Researcher: The target is a proteinase inhibitor I42 chagasin domain-containing protein from Bacteriovoracales, possibly just one domain of it: MHNLKTIIFAFCFTFTSAVLGADTLKLDGGVFDNVDGSAKIEQVKDGQNKVTINLDNLKPNSLYTVWLVNEKPEMSMTGLGSGNYSFQTDSEGNGTYTATINKGELAKWQVLKVVLHPDGNPKNMKNIKSAATGDLTKVQRAAE

The starting binder is a nanobody: EVQLVESGGGLVQAGGSLRLSCVASGILIGNYVIAWYRQPPGNERDWVATIFGKGTYYADSVKGRFTVSRDNAKNTLYLQMNSLEPEDTATYYCWDPFKEIWGQGTLVTVSS

Structure prediction before any mutation:
Amino acid sequence: MHNLKTIIFAFCFTFTSAVLGADTLKLDGGVFDNVDGSAKIEQVKDGQNKVTINLDNLKPNSLYTVWLVNEKPEMSMTGLGSGNYSFQTDSEGNGTYTATINKGELAKWQVLKVVLHPDGNPKNMKNIKSAATGDLTKVQRAAE
Amino acid sequence: EVQLVESGGGLVQAGGSLRLSCVASGILIGNYVIAWYRQPPGNERDWVATIFGKGTYYADSVKGRFTVSRDNAKNTLYLQMNSLEPEDTATYYCWDPFKEIWGQGTLVTVSS
């Protein structure tokens, strides 16, 4: 007498995806007519925000810096990330920039700006131009 | 509406000093970006100096002679110009590169 009952234990690994306050912010060109792109904002480990910027139709082989800006109640700005806050575009005018920012800090800022440096020096502010802008108040960010 | 209004220009002898003012309205100029440009008679506008965030930046031709500063209580940017030379003769403008707004300008004439 054989009663063979196969009990299949479905071992359900529940992966808790870090369900993200991830959001995508559209970036609009300043003086550049065809510049479009996005900033992806993800909550990552320890409540930091990872910001990934992708832009196309920028000026080729050129240097840009990335800034956080408040317009109200008082105008202020700071660089996004570390070092010179900079990236270079390839020969096709495509650029990518990635930075992390401490928990809650991104939430203090209203505007993301990408700035062209025509002379290729991120510390030279001669003839700088706004190349792309995004409204940070429209995205979900890591908060305290 | 955002406006920038320059003042403090005039006639000065070579070696003299002037302080130009740029008064902003419609924005507060806390740590914002504002630039000084100048246009010599019959020439293009030339960059002079920029405040960008917490930093100050100068054209090589004015380093050590010109100083930008800011008074947030008066919503005013200053350009202190020392050791003036005839080549500094120009209309001086403040410029907001993010709003793309120029002031009306203030004339500085440096005589020998």

Where do they meet?

Modeller: On target strands bearing Met77, Lys113 and Val115, and loops around Met75 and Met125, where hydrophobic side chains lie among charged ones. Numbering is sequential along each chain, not an antibody scheme. All structures and outcomes here are predictions, with no measurements behind them.

Researcher: Round one makes the binder swaps Gly53Met + Tyr57Val + Phe98Asn. What do the old residues touch?

Modeller: In CDR2, Gly53 has no steady contact and Tyr57 rests on target Met125. In CDR3, Phe98 lies against target Met77, Lys113, Val115 and Ile128. The swaps are predicted to impair binding greatly, with no reliable pose. Polar asparagine probably covers that hydrophobic patch poorly. The start remains our reference, the design to beat.

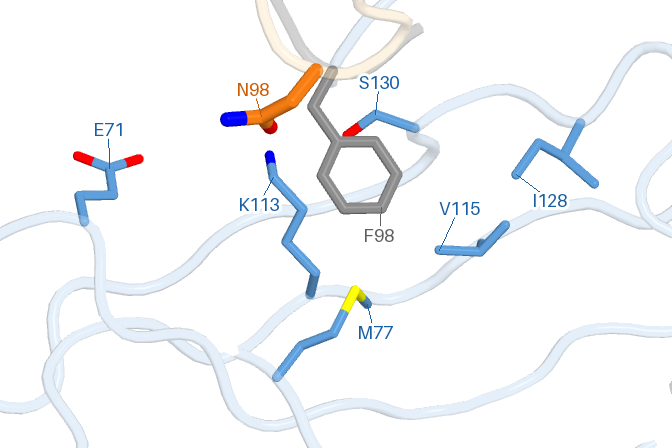
Phe98Asn overlaid on the reference near target Met77, Val115 and Ile128, with the old side chain gray, the new orange and target residues blue. Only one of the repeated predictions is pictured each time, with dashes for its possible hydrogen bonds; the text follows the consensus of the predictions, so the two can differ.

Researcher: What about Tyr32Phe + Phe52Leu + Phe98Arg?

Modeller: Besides Phe98, this replaces CDR1's Tyr32, on target Met75, and CDR2's Phe52, on target Trp67, Met77 and Met125. It comes out far behind in the prediction, without a settled pose. Arginine may be unwelcome beside the target's positive Lys113.

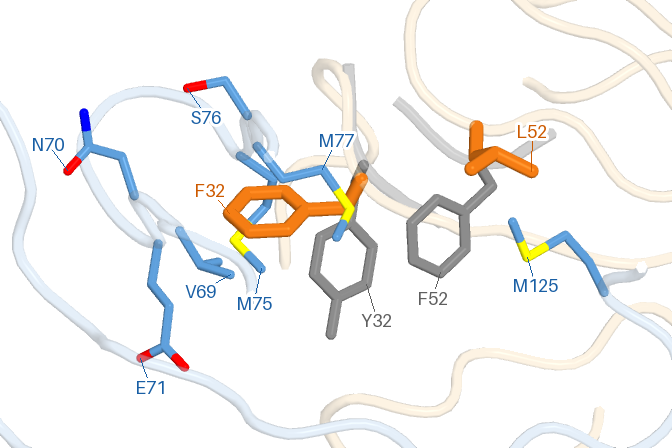
Phe52Leu + Tyr32Phe overlaid near target Met75, Met77 and Met125.

Researcher: And Leu28Ile + Phe52Thr + Phe98Leu?

Modeller: Both phenylalanines go, as does CDR1's Leu28, which touches target Glu74 and shares a backbone hydrogen bond with Met75. Predicted binding falls sharply, and placement is uncertain. Losing two rings may leave too little packing surface.

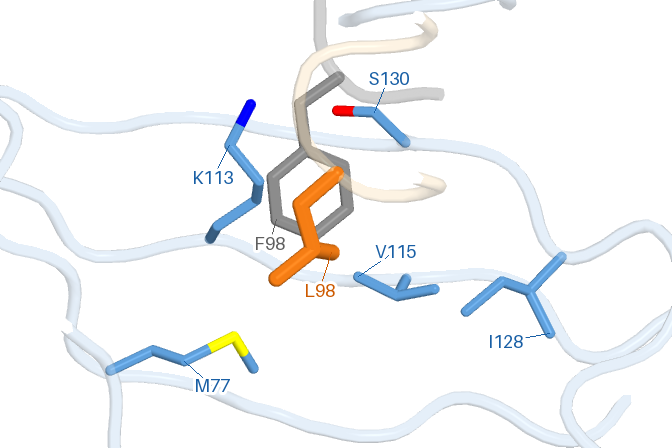
Phe98Leu beside target Met77, Val115 and Ile128.

Researcher: How does Asn31Gln + Phe52Val + Lys99Gly fare?

Modeller: Asn31 grazes target Met75, Ser76 and Met77, Phe52 covers its hydrophobic patch, and Lys99 forms a salt bridge with target Glu71. The variant is modelled as far worse, with no dependable pose. Reduced packing and the lost charge pair could both contribute.

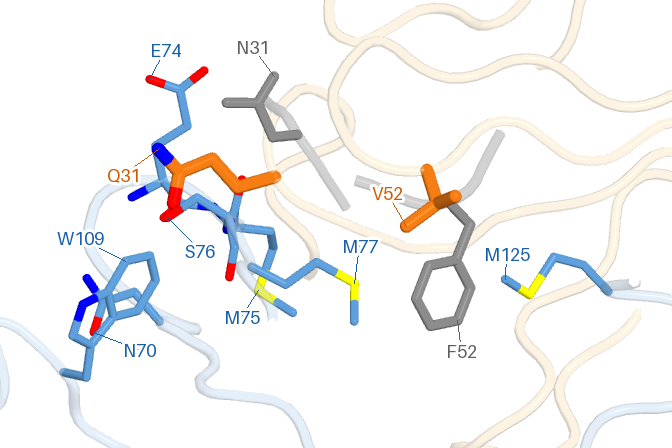
Phe52Val + Asn31Gln overlaid near target Met75, Met77 and Met125.

Researcher: Round five is Phe52Tyr + Phe98Arg.

Modeller: Both original rings contact target Met77. The pair is predicted to impair binding severely, and no clear pose emerges. Arginine is again a suspect, but tyrosine's added hydroxyl cannot be excluded.

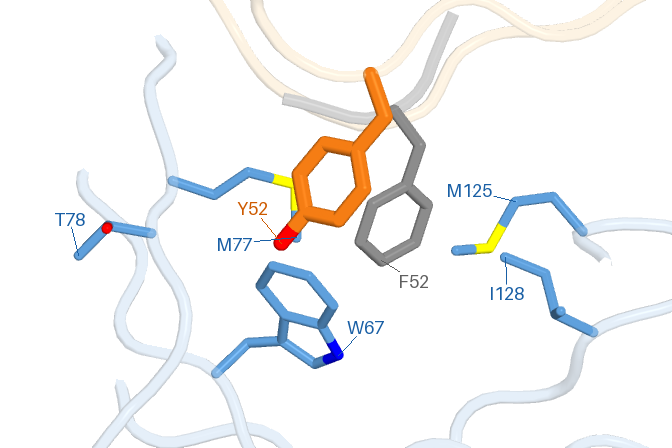
Phe52Tyr overlaid near target Trp67, Met77 and Met125.

Researcher: What of Leu28Ile + Ile29Val + Tyr32Asp, all in CDR1?

Modeller: All three old residues meet target Met75, Ile29 only faintly. This lands far behind in the prediction, with no trustworthy placement. Charged aspartate probably makes a poor neighbour for methionine.

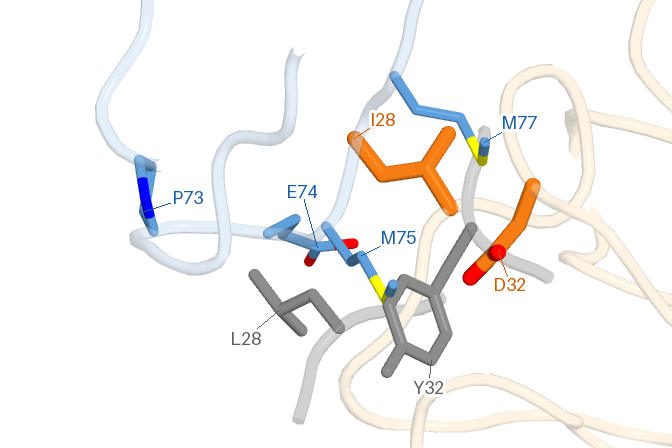
Tyr32Asp + Leu28Ile beside target Glu74 and Met75.

Researcher: And Val33Ser + Phe98Gly?

Modeller: Val33, in CDR1, joins Phe98 against target Met77. Computed binding is much weaker and the pose unresolved, plausibly because both swaps strip away hydrophobic surface.

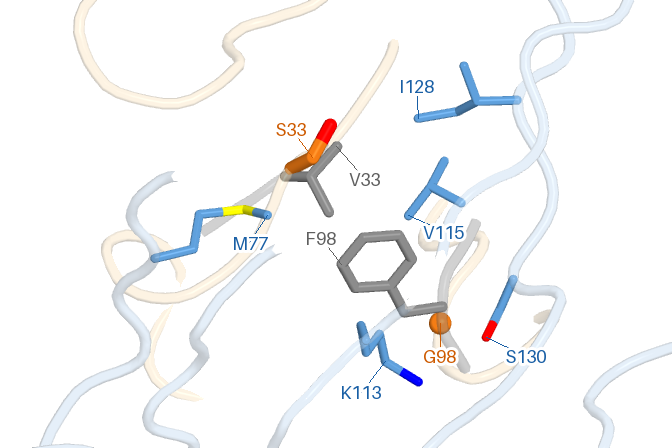
Phe98Gly + Val33Ser overlaid near target Met77, Val115 and Ile128.

Researcher: Round eight is Leu28Phe + Asn31Thr + Thr50Trp.

Modeller: Leu28 and Asn31 lie by target Met75, while CDR2's Thr50 brushes target Met125. The prediction puts this far behind the start. Two bulkier residues might crowd the interface, though there is no convincing pose to show it.

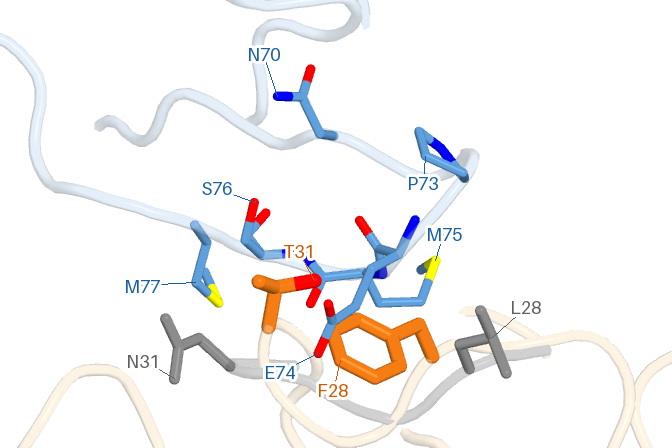
Asn31Thr + Leu28Phe overlaid near target Glu74, Met75 and Met77.

Researcher: What about Leu28Ser + Gly30Lys + Tyr57Trp?

Modeller: Leu28 contacts target Glu74 and Met75, Gly30 skims both, and Tyr57 sits on target Met125. This is predicted to improve binding and becomes the reference. Trp57 spreads across target Asn124, Met125 and Lys126, hydrogen bonding to Asn124. Ser28 keeps leucine's contacts, and Lys30 has no steady partner. Binder Val2 also reaches target Met75, and Asn31 gains a backbone hydrogen bond with target Met77. The broader ring is a likely contributor, though it is not tested alone.

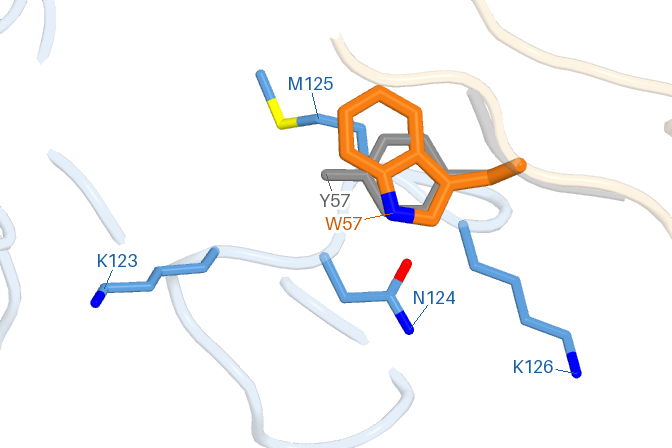
Tyr57Trp in the new pose beside target Asn124, Met125 and Lys126.

Researcher: How does Trp57Ser + Asp96Tyr compare?

Modeller: Trp57 covers that target loop, and CDR3's Asp96 scarcely reaches target Met75. Predicted binding drops steeply, leaving no reliable pose. Serine is probably too small to cover the loop, though the new tyrosine could also interfere.

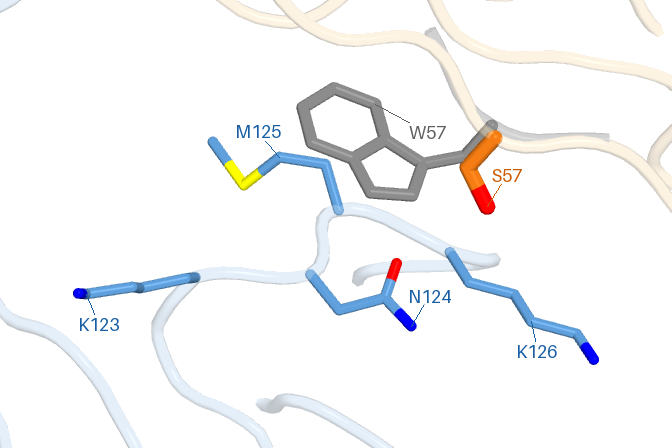
Trp57Ser overlaid near target Asn124, Met125 and Lys126.

Researcher: Round eleven is Phe52Trp + Phe98Met + Lys99Arg.

Modeller: In the reference, Phe52 meets target Trp67, Met77 and Met125, Phe98's patch extends to target Lys129 and Ser130, and Lys99 pairs with target Glu71. The variant comes out far behind in the prediction and cannot be placed confidently. Each swap keeps hydrophobicity or charge, so the contacts offer no clear explanation.

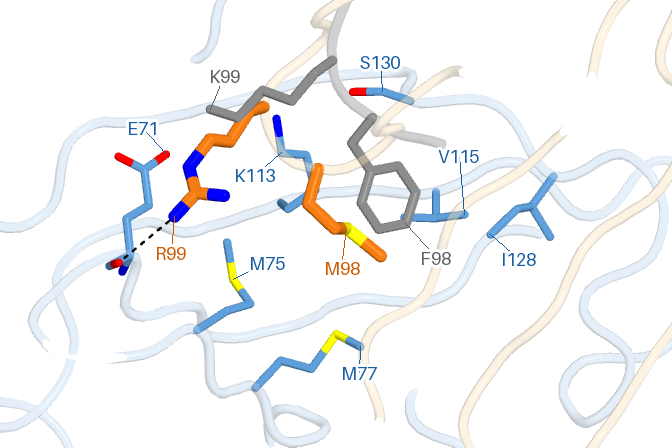
Phe98Met + Lys99Arg beside target Glu71, Met77 and Lys113.

Researcher: And Gly26Phe + Tyr32Pro + Phe98Leu?

Modeller: CDR1's Gly26 shares a backbone hydrogen bond with target Met75, Tyr32 lies along target Met75 to Met77, and Phe98 covers its usual patch. Modelled binding is far poorer, with no settled pose. Removing glycine and adding proline may distort CDR1.

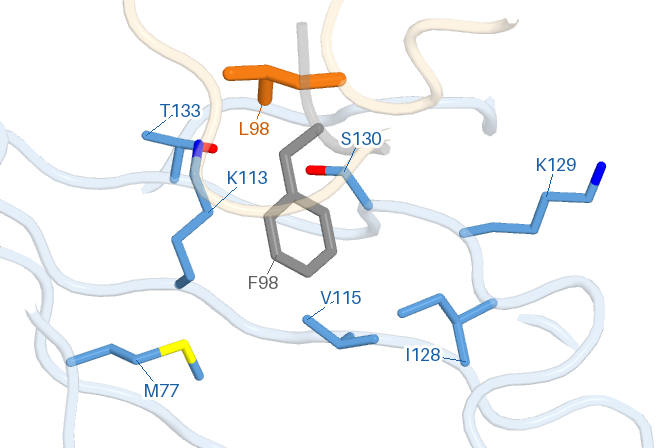
Phe98Leu beside target Met77, Lys113, Val115 and Ile128.

Researcher: What of Gly26Glu + Ser28Arg + Phe52Gly?

Modeller: Gly26 and Ser28 both bond to target Met75's backbone, and Phe52 spans target Trp67, Met77 and Met125. This is predicted to impair binding, though less drastically. The pose shifts, both bonds disappear, and Gly52 has no steady contact. New contacts, including binder Tyr37's hydrogen bond to target Asn127, apparently cannot compensate.

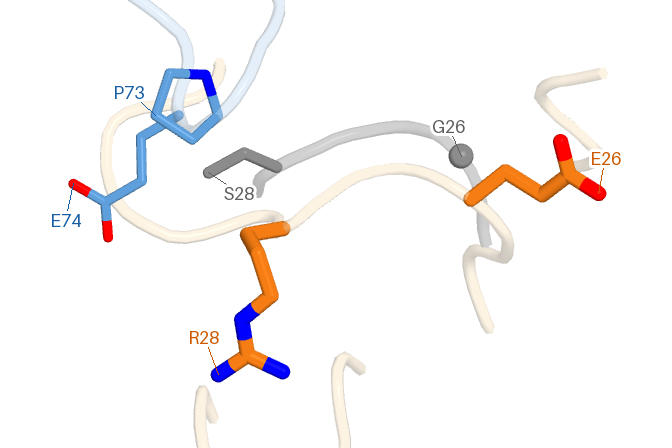
Ser28Arg + Gly26Glu in the new pose beside target Pro73 and Glu74.

Researcher: Round fourteen is Tyr32Ala + Phe98Met + Lys99Arg.

Modeller: Tyr32 lines target Met75 to Met77, Phe98 covers the patch around target Val115, and Lys99 pairs with target Glu71. This comes out ahead in the prediction and is the new reference. Ala32 still touches target Met75. Met98 meets target Met77 and Val115, with a backbone hydrogen bond to Lys113. Arg99 rests on target Glu71 and Met75, bonding to Glu71's backbone.

Binder Glu100 gains a salt bridge with target Lys113, Tyr37 bonds to target Asn127, and Lys30 reaches target Glu74, while binder Val2, Ile27 and Asn31 lose contacts. Round eleven had the same CDR3 swaps, so their effect seems to depend on positions 32 and 52. Alanine may make room for them.

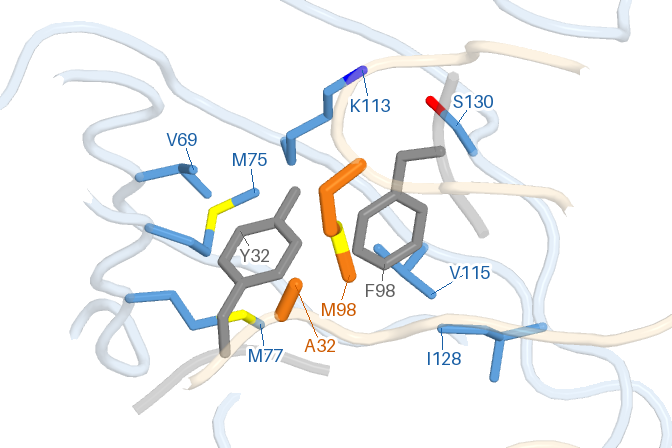
Phe98Met + Tyr32Ala beside target Met75, Met77 and Val115.

Researcher: And Phe52Trp + Pro97Val?

Modeller: Phe52 now rests on target Met77 and Met125, and CDR3's Pro97 on target Ile128. The pair is predicted to improve binding and joins the reference. Both positions keep their partners, and binder Asn31 gains packing against target Met75. A larger ring or a less constrained CDR3 may fit more snugly, but the contacts do not settle which.

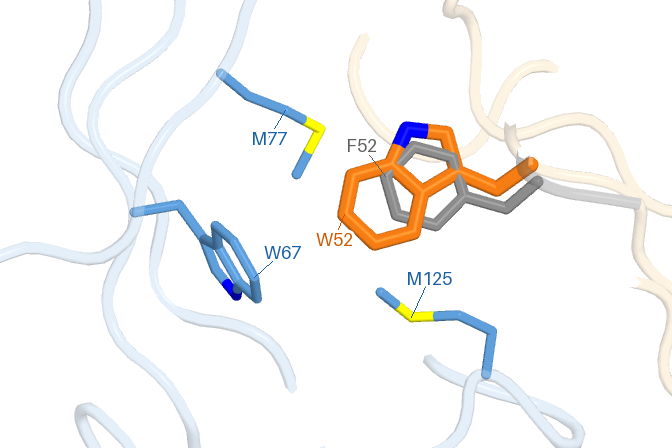
Phe52Trp beside target Trp67, Met77 and Met125.

Researcher: What about Ser28Asn + Val33Met + Val97Ser?

Modeller: Ser28 touches target Glu74, Val33 grazes target Met77 and Ile128, and Val97 leans on that same isoleucine. Predicted binding is much worse, with no dependable pose, so the reference stands. Serine may sacrifice hydrophobic contact, while methionine may crowd its neighbours.

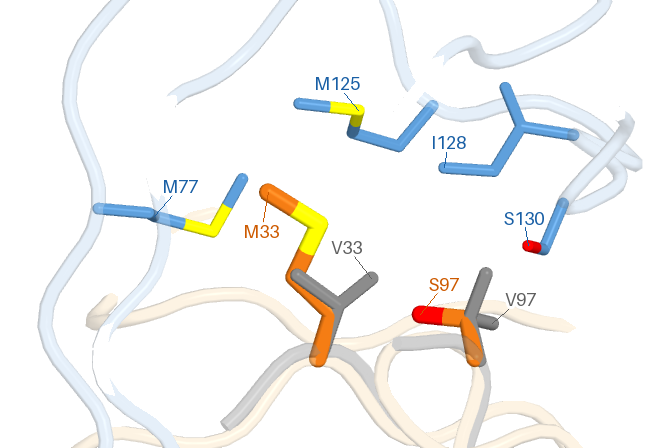
Val33Met + Val97Ser overlaid near target Met77 and Ile128.

Researcher: Which design is best overall?

Modeller: Round fifteen's, which is far ahead of the start in predicted binding and has a confidently modelled interface. It carries Leu28Ser + Gly30Lys + Tyr32Ala + Phe52Trp + Tyr57Trp + Pro97Val + Phe98Met + Lys99Arg.

Its sequence is: EVQLVESGGGLVQAGGSLRLSCVASGISIKNAVIAWYRQPPGNERDWVATIWGKGTWYADSVKGRFTVSRDNAKNTLYLQMNSLEPEDTATYYCWDVMREIWGQGTLVTVSS

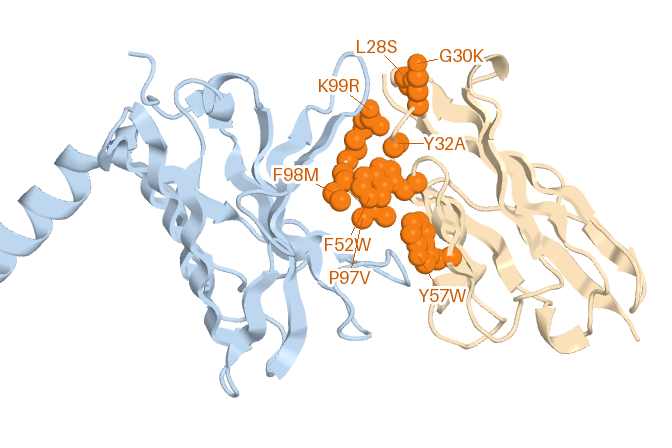
The final complex, with the target pale blue, the binder pale orange and side chains that differ from the start as orange spheres.

Researcher: What does this target want from a binder?

Modeller: The predictions favor hydrophobic cover at the centre: binder Trp52 on target Met77 and Met125, Trp57 along the target's Met125 loop, Val97 on target Ile128, and Met98 on target Met75, Met77 and Val115. Polar contacts surround it, linking binder Arg99 to target Glu71, Glu100 to target Lys113, Asn31 to target Glu74, and framework Tyr37 to target Asn127 and Lys129.

They disfavor designs with smaller, nonaromatic residues at binder positions 52 or 57, with asparagine, arginine, glycine or even leucine at 98, or with aspartate or proline at 32. Swaps always come in groups here, so these preferences are inferences, and combinations matter: round eleven's variant, far behind in the prediction, differs from the best design only in lacking Ala32 and Val97.